Researcher: Which surface of the target does this minibinder cover?

Modeller: It covers a patch of helices and neighbouring loops on an HTH marR-type domain-containing protein from Pseudomonadota, where exposed hydrophobic side chains lie among several arginines. Every structure and binding outcome here is computed, and nothing is measured.

Researcher: The target sequence is: MRQAATVPDDVLKLSAWLPYRLFLVAAQVARPLEGFYGEAFGLSQAGWRILAVIAERDSANAAEIGRACALDPFAVSRGIGQLVELGFAVRRSGKLDRRTAAVSITRSGRNAFNRIAALGNAIEARLLSRLTEAEQATLGSALTRLEAESARIDAGGWRALLDDRGGS

The 86-residue starting binder, our first working design, is: MISENLKFRLWDFLKYSAEQGMGPEEVFKYLKYIAKDSKDEVKDYKELYKEFKKIFKEDYEYFKSVISEESKKKLEELKKEVLKDE

Structure prediction before any mutation:
């Protein structure tokens, strides 16, 4: 059974296109979180993403953080600097050499992360409250499969898809 | 006068931009943005650039040693521009 009504003529309707619907849901739940961490802690979106990464890891250098956050070099260096200025992160320079320095979360940063994460969890719980447990399990399973296939699509590139006109 | 945090910001930026194969035009554009962001620590772009140049000269060989061959070409282009100015 094809969702979002059958598309009779190759017309892409954005409101029925699953990737856009997923983006829209994600964007709408991201906004209240952004409002909170911006107002409560002065964090930019980049700052929040960096804080979350270093909260998950014991330490990371700027390049590792940038790759994990999908941030360019300017955004990463700016965001780390802001976190240090806010007291949420420190650079371990005891070894004296920047080549071995890492960015680590502070106790203050951990507290900020925990408060933001608590709101994030509350938002997720409210979103999921519209689904039964069975629906949540099915959604989770489906997302796992879609994540795997989207990674293959990305790796294969757009040319393969246009040349194959009906396949993979 | 320039804080250790700003020095680390410059170092982090340079290392990661080198890994990304960022060319001179883009690097210098971002340095101007960093100077604008940091007006409470630096008087102007020239003061920031002086510190950037010091870091670049000190760690050029290290950056070159840890990046891809493709990125080395862009780093070499940057070296020519940075060392040509002074």
């Amino acid at each position: 059974m094809r969702q979002a009504a059958t598309v009779p003529d190759d017309v892409l309707k954005l409101s029925a296109w699953l990737p856009y619907r997923l983006f829209l849901v994600a964007a709408q739940v991201a906004r209240p979180l952004e409002g909170f961490y911006g107002e409560a802690f002065g964090l930019s979106q980049a700052g929040w993403r960096i804080l979350a990464v270093i909260a998950e890891r014991d330490s990371a250098n700027a390049a590792e953080i940038g790759r994990a956050c999908a941030l360019d070099p300017f955004a990463v260096s700016r965001g780390i600097g802001q976190l240090v200025e806010l007291g949420f992160a420190v650079r371990r320079s005891g070894k004296l050499d920047r080549r071995t320095a890492a960015v680590s979360i502070t106790r203050s940063g951990r507290n900020a992360f925990n408060r933001i994460a608590a709101l994030g969890n509350a938002i997720e719980a409210r979103l999921l409250s519209r689904l039964t447990e069975a629906e949540q399990a099915t959604l989770g399973s489906a997302l796992t499969r879609l994540e795997a296939e989207s990674a293959r699509i990305d790796a294969g590139g757009w040319r393969a898809l246009l040349d194959d006109r009906g396949g993979s | 006068m320039i804080s250790e945090n700003l020095k680390f910001r410059l170092w982090d930026f340079l290392k990661y931009s080198a890994e990304q194969g960022m060319g001179p035009e883009e690097v210098f554009k971002y340095l101007k943005y960093i100077a604008k962001d940091s007006k409470d620590e630096v008087k102007d772009y020239k003061e920031l650039y002086k510190e950037f140049k010091k870091i670049f000269k000190e760690d050029y060989e290290y950056f070159k040693s840890v990046i891809s061959e493709e990125s080395k070409k862009k780093l070499e282009e940057l070296k020519k521009e940075v060392l040509k100015d002074e």

What does D37N, in the binder's second helix, do?

Modeller: It is strongly disfavored by the calculation. Binder D37 lies against target R78 and forms a salt bridge with it, whereas the mutant has no reliable placement on the target. Asparagine is similar in size but neutral, so the charge probably matters.

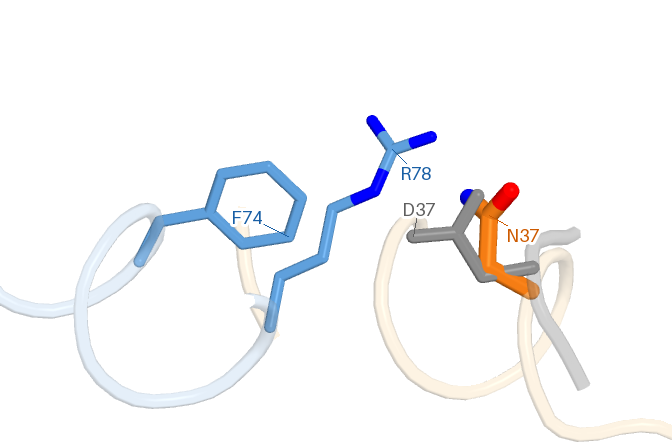
D37N near target F74 and R78, with the old side chain gray, the new one orange and target residues blue. The close-ups each come from a single predicted structure, whose polar contacts are dashed; only those that persist from model to model count as bonds in the text.

Researcher: And I34M with D37R, on the same helix?

Modeller: Predicted binding is greatly reduced. Binder I34 originally touches target F74, and no convincing complex emerges after the change. Arginine at 37 would plausibly repel target R78, though methionine may contribute too.

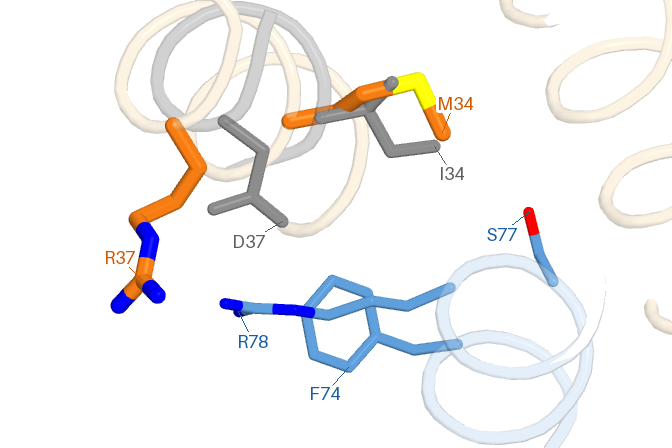
D37R and I34M beside target F74, S77 and R78.

Researcher: What about R9S and D12F, in the first helix?

Modeller: They are predicted to destabilize the complex severely. Binder R9 rests on target S77 and R78, while binder D12 touches target A62 and pairs with R91. The mutant cannot be placed with confidence. Phenylalanine cannot make that salt bridge, but either mutation could be responsible.

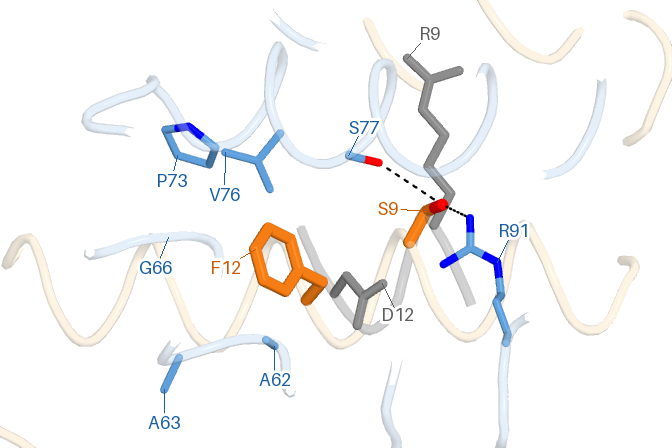
D12F and R9S among target residues including A62, S77 and R91.

Researcher: How does N5K fare, near the start of that helix?

Modeller: The calculation strongly disfavors it. Binder N5 touches target V84 and hydrogen-bonds to target R91 and the G81 backbone. Lysine brings length and positive charge near that arginine, a possible explanation, although the mutant's placement is uncertain.

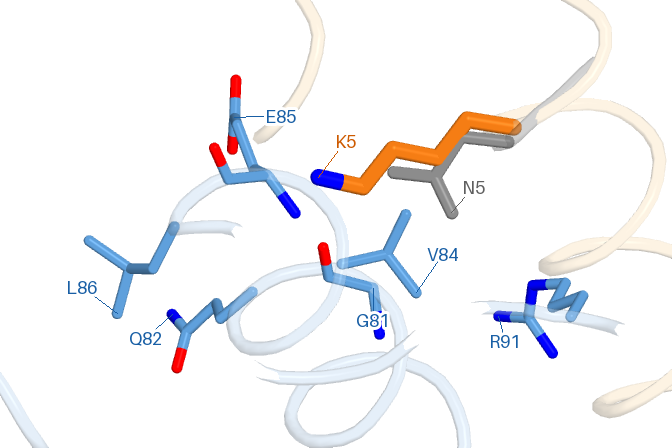
N5K laid onto the earlier design's pose, near target G81, V84, E85 and R91.

Researcher: What happens with D12E and E19D, both in the first helix?

Modeller: Predicted binding is essentially unchanged, so the starting design stays. Binder E12 keeps the salt bridge to target R91 and also reaches I80. The shorter binder D19 loses the bridge to target R67 and only grazes A63. These effects may cancel, or both may be small.

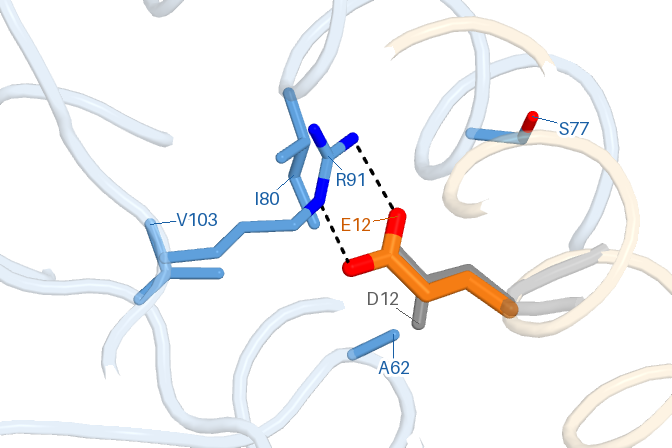
D12E with target A62, S77, I80 and R91.

Researcher: And K15E, between those positions?

Modeller: It is favored by the calculation and enters the working design. Binder K15 only brushes target A63, whereas E15 settles against target N61. Binder D12 also gains contact with target S77, and binder Y16 a hydrogen bond to the target G66 backbone. An acid probably suits this arginine-rich surface better than lysine.

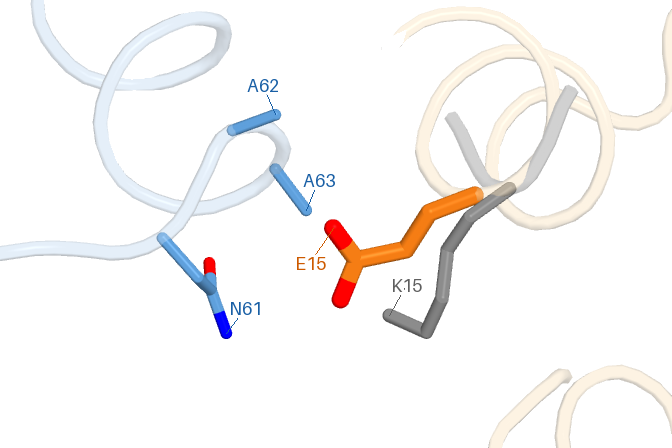
K15E beside target N61, A62 and A63.

Researcher: From there, what do E15Y and nearby S17V do?

Modeller: They reduce predicted binding. Binder Y15 touches target N61 and A63, and V17 meets target P73 as serine does. Elsewhere, binder R9 gains hydrogen bonds to target S77 while binder D12 loses touch with it. The cost could be the lost charge or valine's branching within a helix.

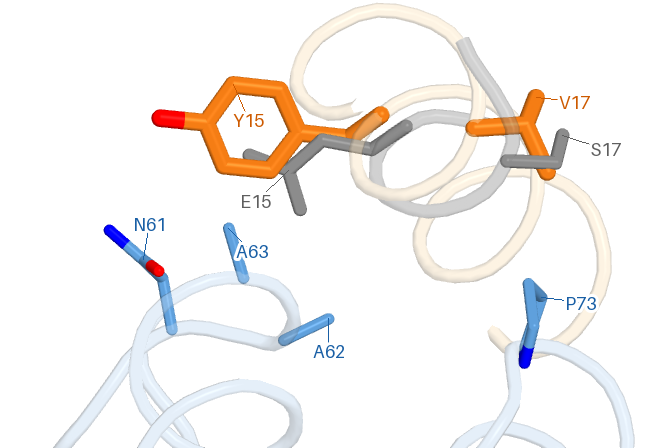
E15Y and S17V with target N61, A62, A63 and P73.

Researcher: What about F8E, in the first helix, with D37N?

Modeller: This step is heavily disfavored by the calculation. Binder F8 nestles against target R91, R98 and A101, and the mutant has no dependable bound arrangement. D37N is already damaging alone, so we learn little about F8E itself.

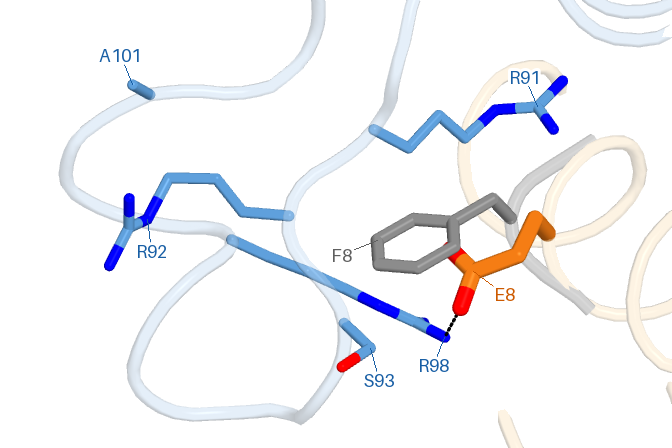
F8E near target R91, R98 and A101.

Researcher: And E4K with E15D, both in the first helix?

Modeller: The pair is predicted to destabilize the complex. Binder E4's salt bridge to target R98 disappears, as does E15's contact with target N61, and neither replacement finds a lasting partner. Lysine cannot pair with arginine, and aspartate may be too short at 15.

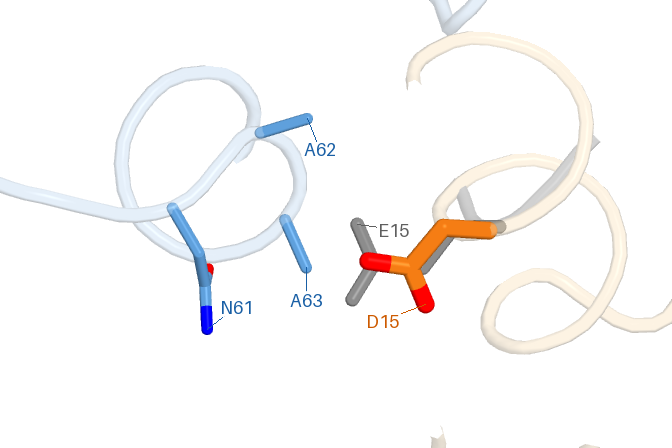
E15D beside target N61, A62 and A63.

Researcher: How about I34L together with D59E, which sits in the third helix?

Modeller: Predicted binding is sharply reduced. Binder E59 preserves the salt bridge to target R99, but L34 loses isoleucine's contact with target F74, and binder R9 no longer rests on target R78. This suggests that shape matters at 34, without isolating it.

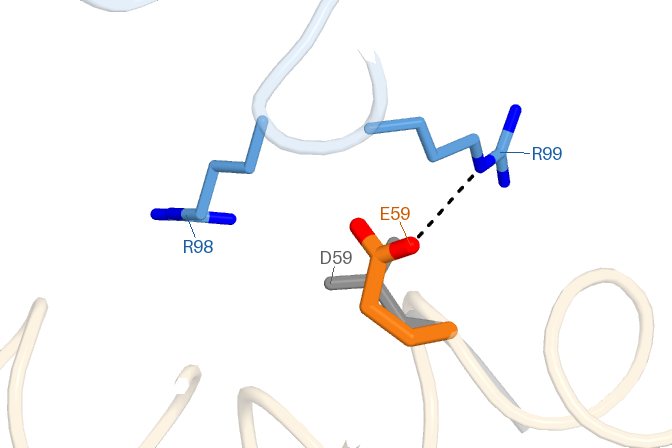
D59E with target R98 and R99.

Researcher: What do E4N and I34V do?

Modeller: They are predicted to destabilize the complex greatly. Binder N4 gives up the bridge to target R98, and the smaller V34 no longer holds target F74. New contacts from binder F13 and Y30 to target S77 apparently cannot compensate.

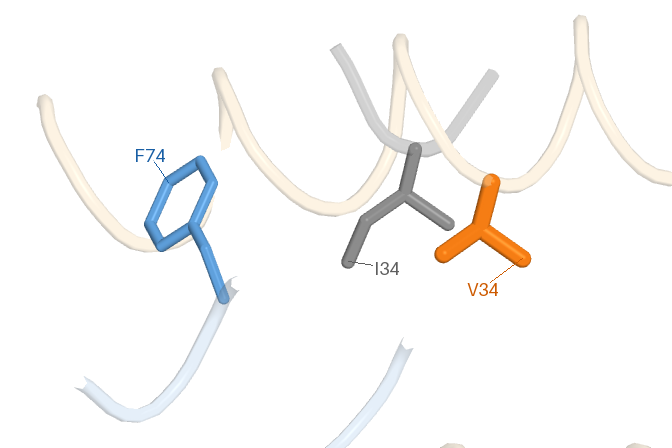
I34V beside target F74.

Researcher: And D12E with Y33W, a second-helix mutation?

Modeller: Predicted binding is about the same, and neither is kept. Binder E12 still pairs with target R91, and W33 lies against target F74 as tyrosine does. Both retain the original chemistry, which probably explains the tolerance.

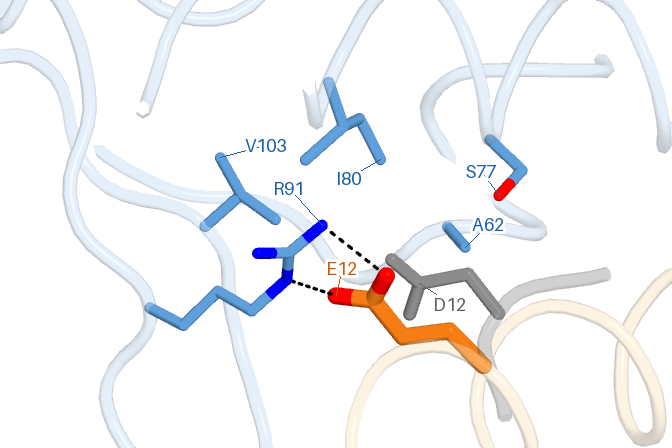
D12E near target A62, S77, I80 and R91.

Researcher: What about F8I with Y62F, a third-helix mutation?

Modeller: The calculation disfavors them by a wide margin. Binder I8 keeps target R91 and adds S93, but loses R98 and A101. Binder F62 retains target R99 and adds R98. Losing the flat ring at 8, well suited to lying against arginines, is the likelier cause.

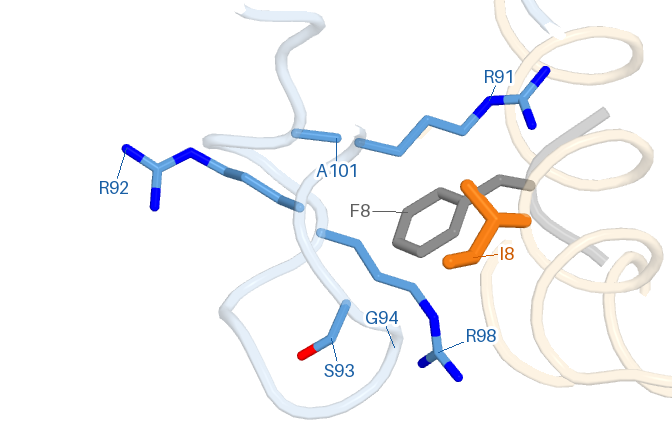
F8I among target R91, S93, R98 and A101.

Researcher: How does S17W fare alone?

Modeller: Predicted binding is drastically reduced. Binder S17 sits against target P73, and with tryptophan no trustworthy complex appears. There is probably too little room for so large a ring.

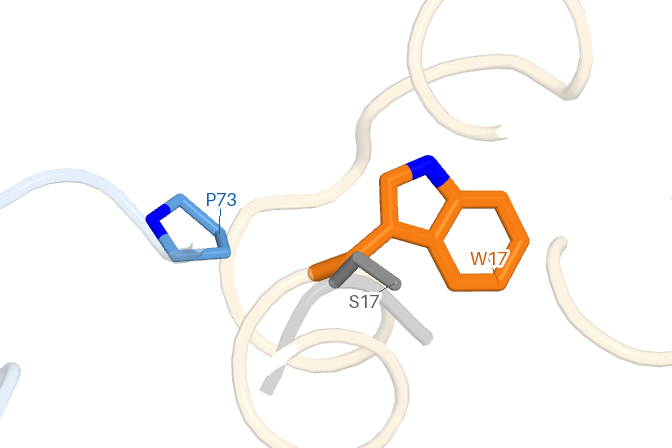
S17W beside target P73.

Researcher: And F8W with E19D?

Modeller: They are predicted to stabilize the complex, and both join K15E in the working design. Binder W8 covers target R91, R98 and A101 as phenylalanine does, but with a broader ring. Binder D19 touches target A63 and this time keeps the bridge to R67. The larger aromatic face may help, though neither mutation is isolated.

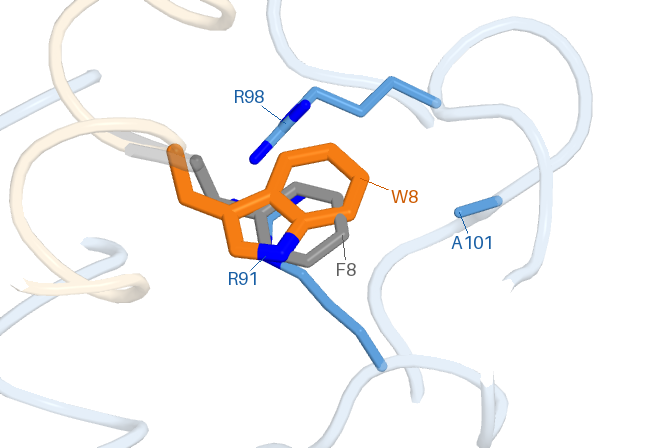
F8W with target R91, R98 and A101.

Researcher: What do W8Q and Y16W do in that first helix?

Modeller: They are strongly disfavored by the calculation. Binder Y16 fits among target A62, A63, G66, D72, P73 and V76, hydrogen-bonding to the backbone of G66, R67 and L71. Tryptophan is bulkier and lacks that hydroxyl, while glutamine removes the ring at 8. With no reliable structure for the mutant complex, either could be responsible.

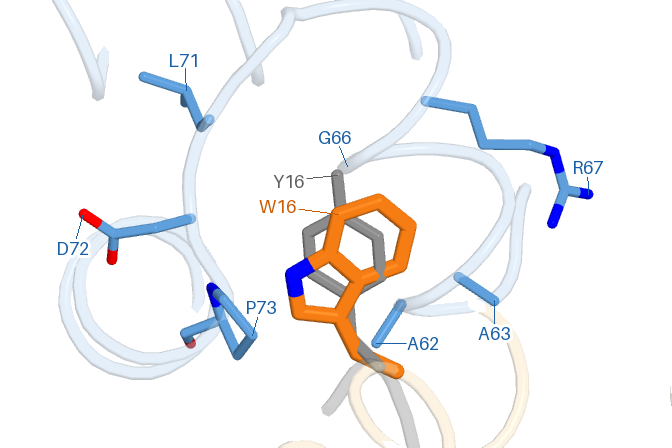
Y16W among target residues including G66, R67, L71 and P73.

Researcher: What about N5D with Y62F?

Modeller: Predicted binding is roughly unchanged, so the working design stays. Binder N5 by now hydrogen-bonds to target E85, and D5 has no persistent partner. Binder F62 touches target R99 just as tyrosine does. Neither that hydrogen bond nor the hydroxyl at 62 seems essential.

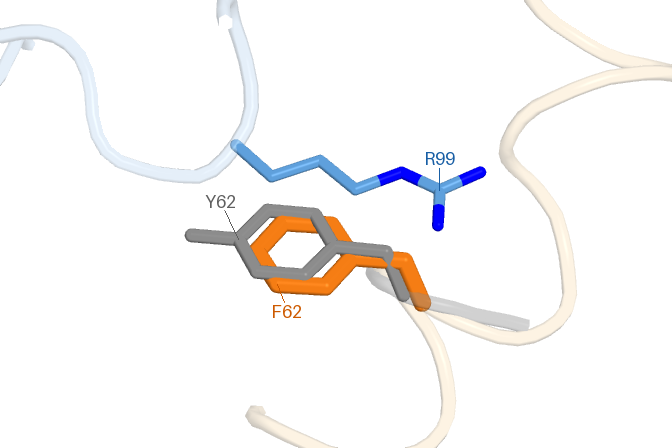
Y62F beside target R99.

Researcher: And V27I with D37E, both in the second helix?

Modeller: Predicted binding is improved, and both are carried forward. Binder E37 keeps the salt bridge to target R78, while position 27 has no regular target contact before or after. Farther away, binder E4 and W8 leave target R98 and hydrogen-bond to the backbone of target L96 and G94, respectively. The contacts at the mutated positions do not explain the gain.

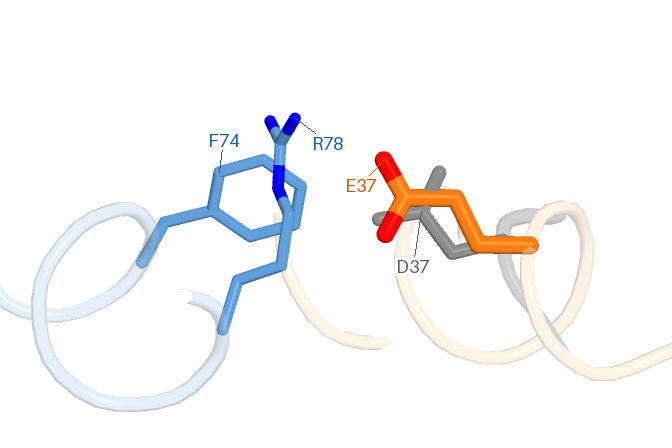
D37E near target F74 and R78.

Researcher: Which design is best overall?

Modeller: The one carrying F8W, K15E, E19D, V27I and D37E, whose predicted binding is greatly improved over the start, with a confidently modelled interface. Its sequence is: MISENLKWRLWDFLEYSADQGMGPEEIFKYLKYIAKESKDEVKDYKELYKEFKKIFKEDYEYFKSVISEESKKKLEELKKEVLKDE

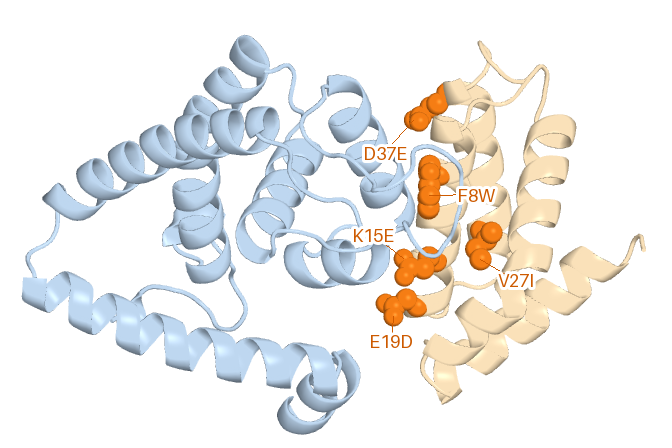
The whole final complex, with the target pale blue, the binder pale orange and side chains that differ from the start as orange spheres.

Researcher: So what does this target want from a binder?

Modeller: The predictions favor acids facing its arginines: binder D12, D19, E37 and D59 pair with target R91, R67, R78 and R98, respectively. Charge at 37 has the clearest support, and either acid serves at 12. Glutamate is also favored at binder position 15, beside target N61.

Among those charges, they favor close-fitting rings and hydrophobic groups: a broad aromatic at binder position 8 against target R91 and its adjoining loop, binder Y16 reaching the target backbone, and binder F13, Y30, Y33 and I34 around target F74.

They argue against a neutral amide at binder position 37, lysine at 5 and a bulky ring at 17. Less certainly, because the mutations come in pairs, they also disfavor removing the ring at 8, losing the acids at 4 and 12, or replacing binder Y16 or I34.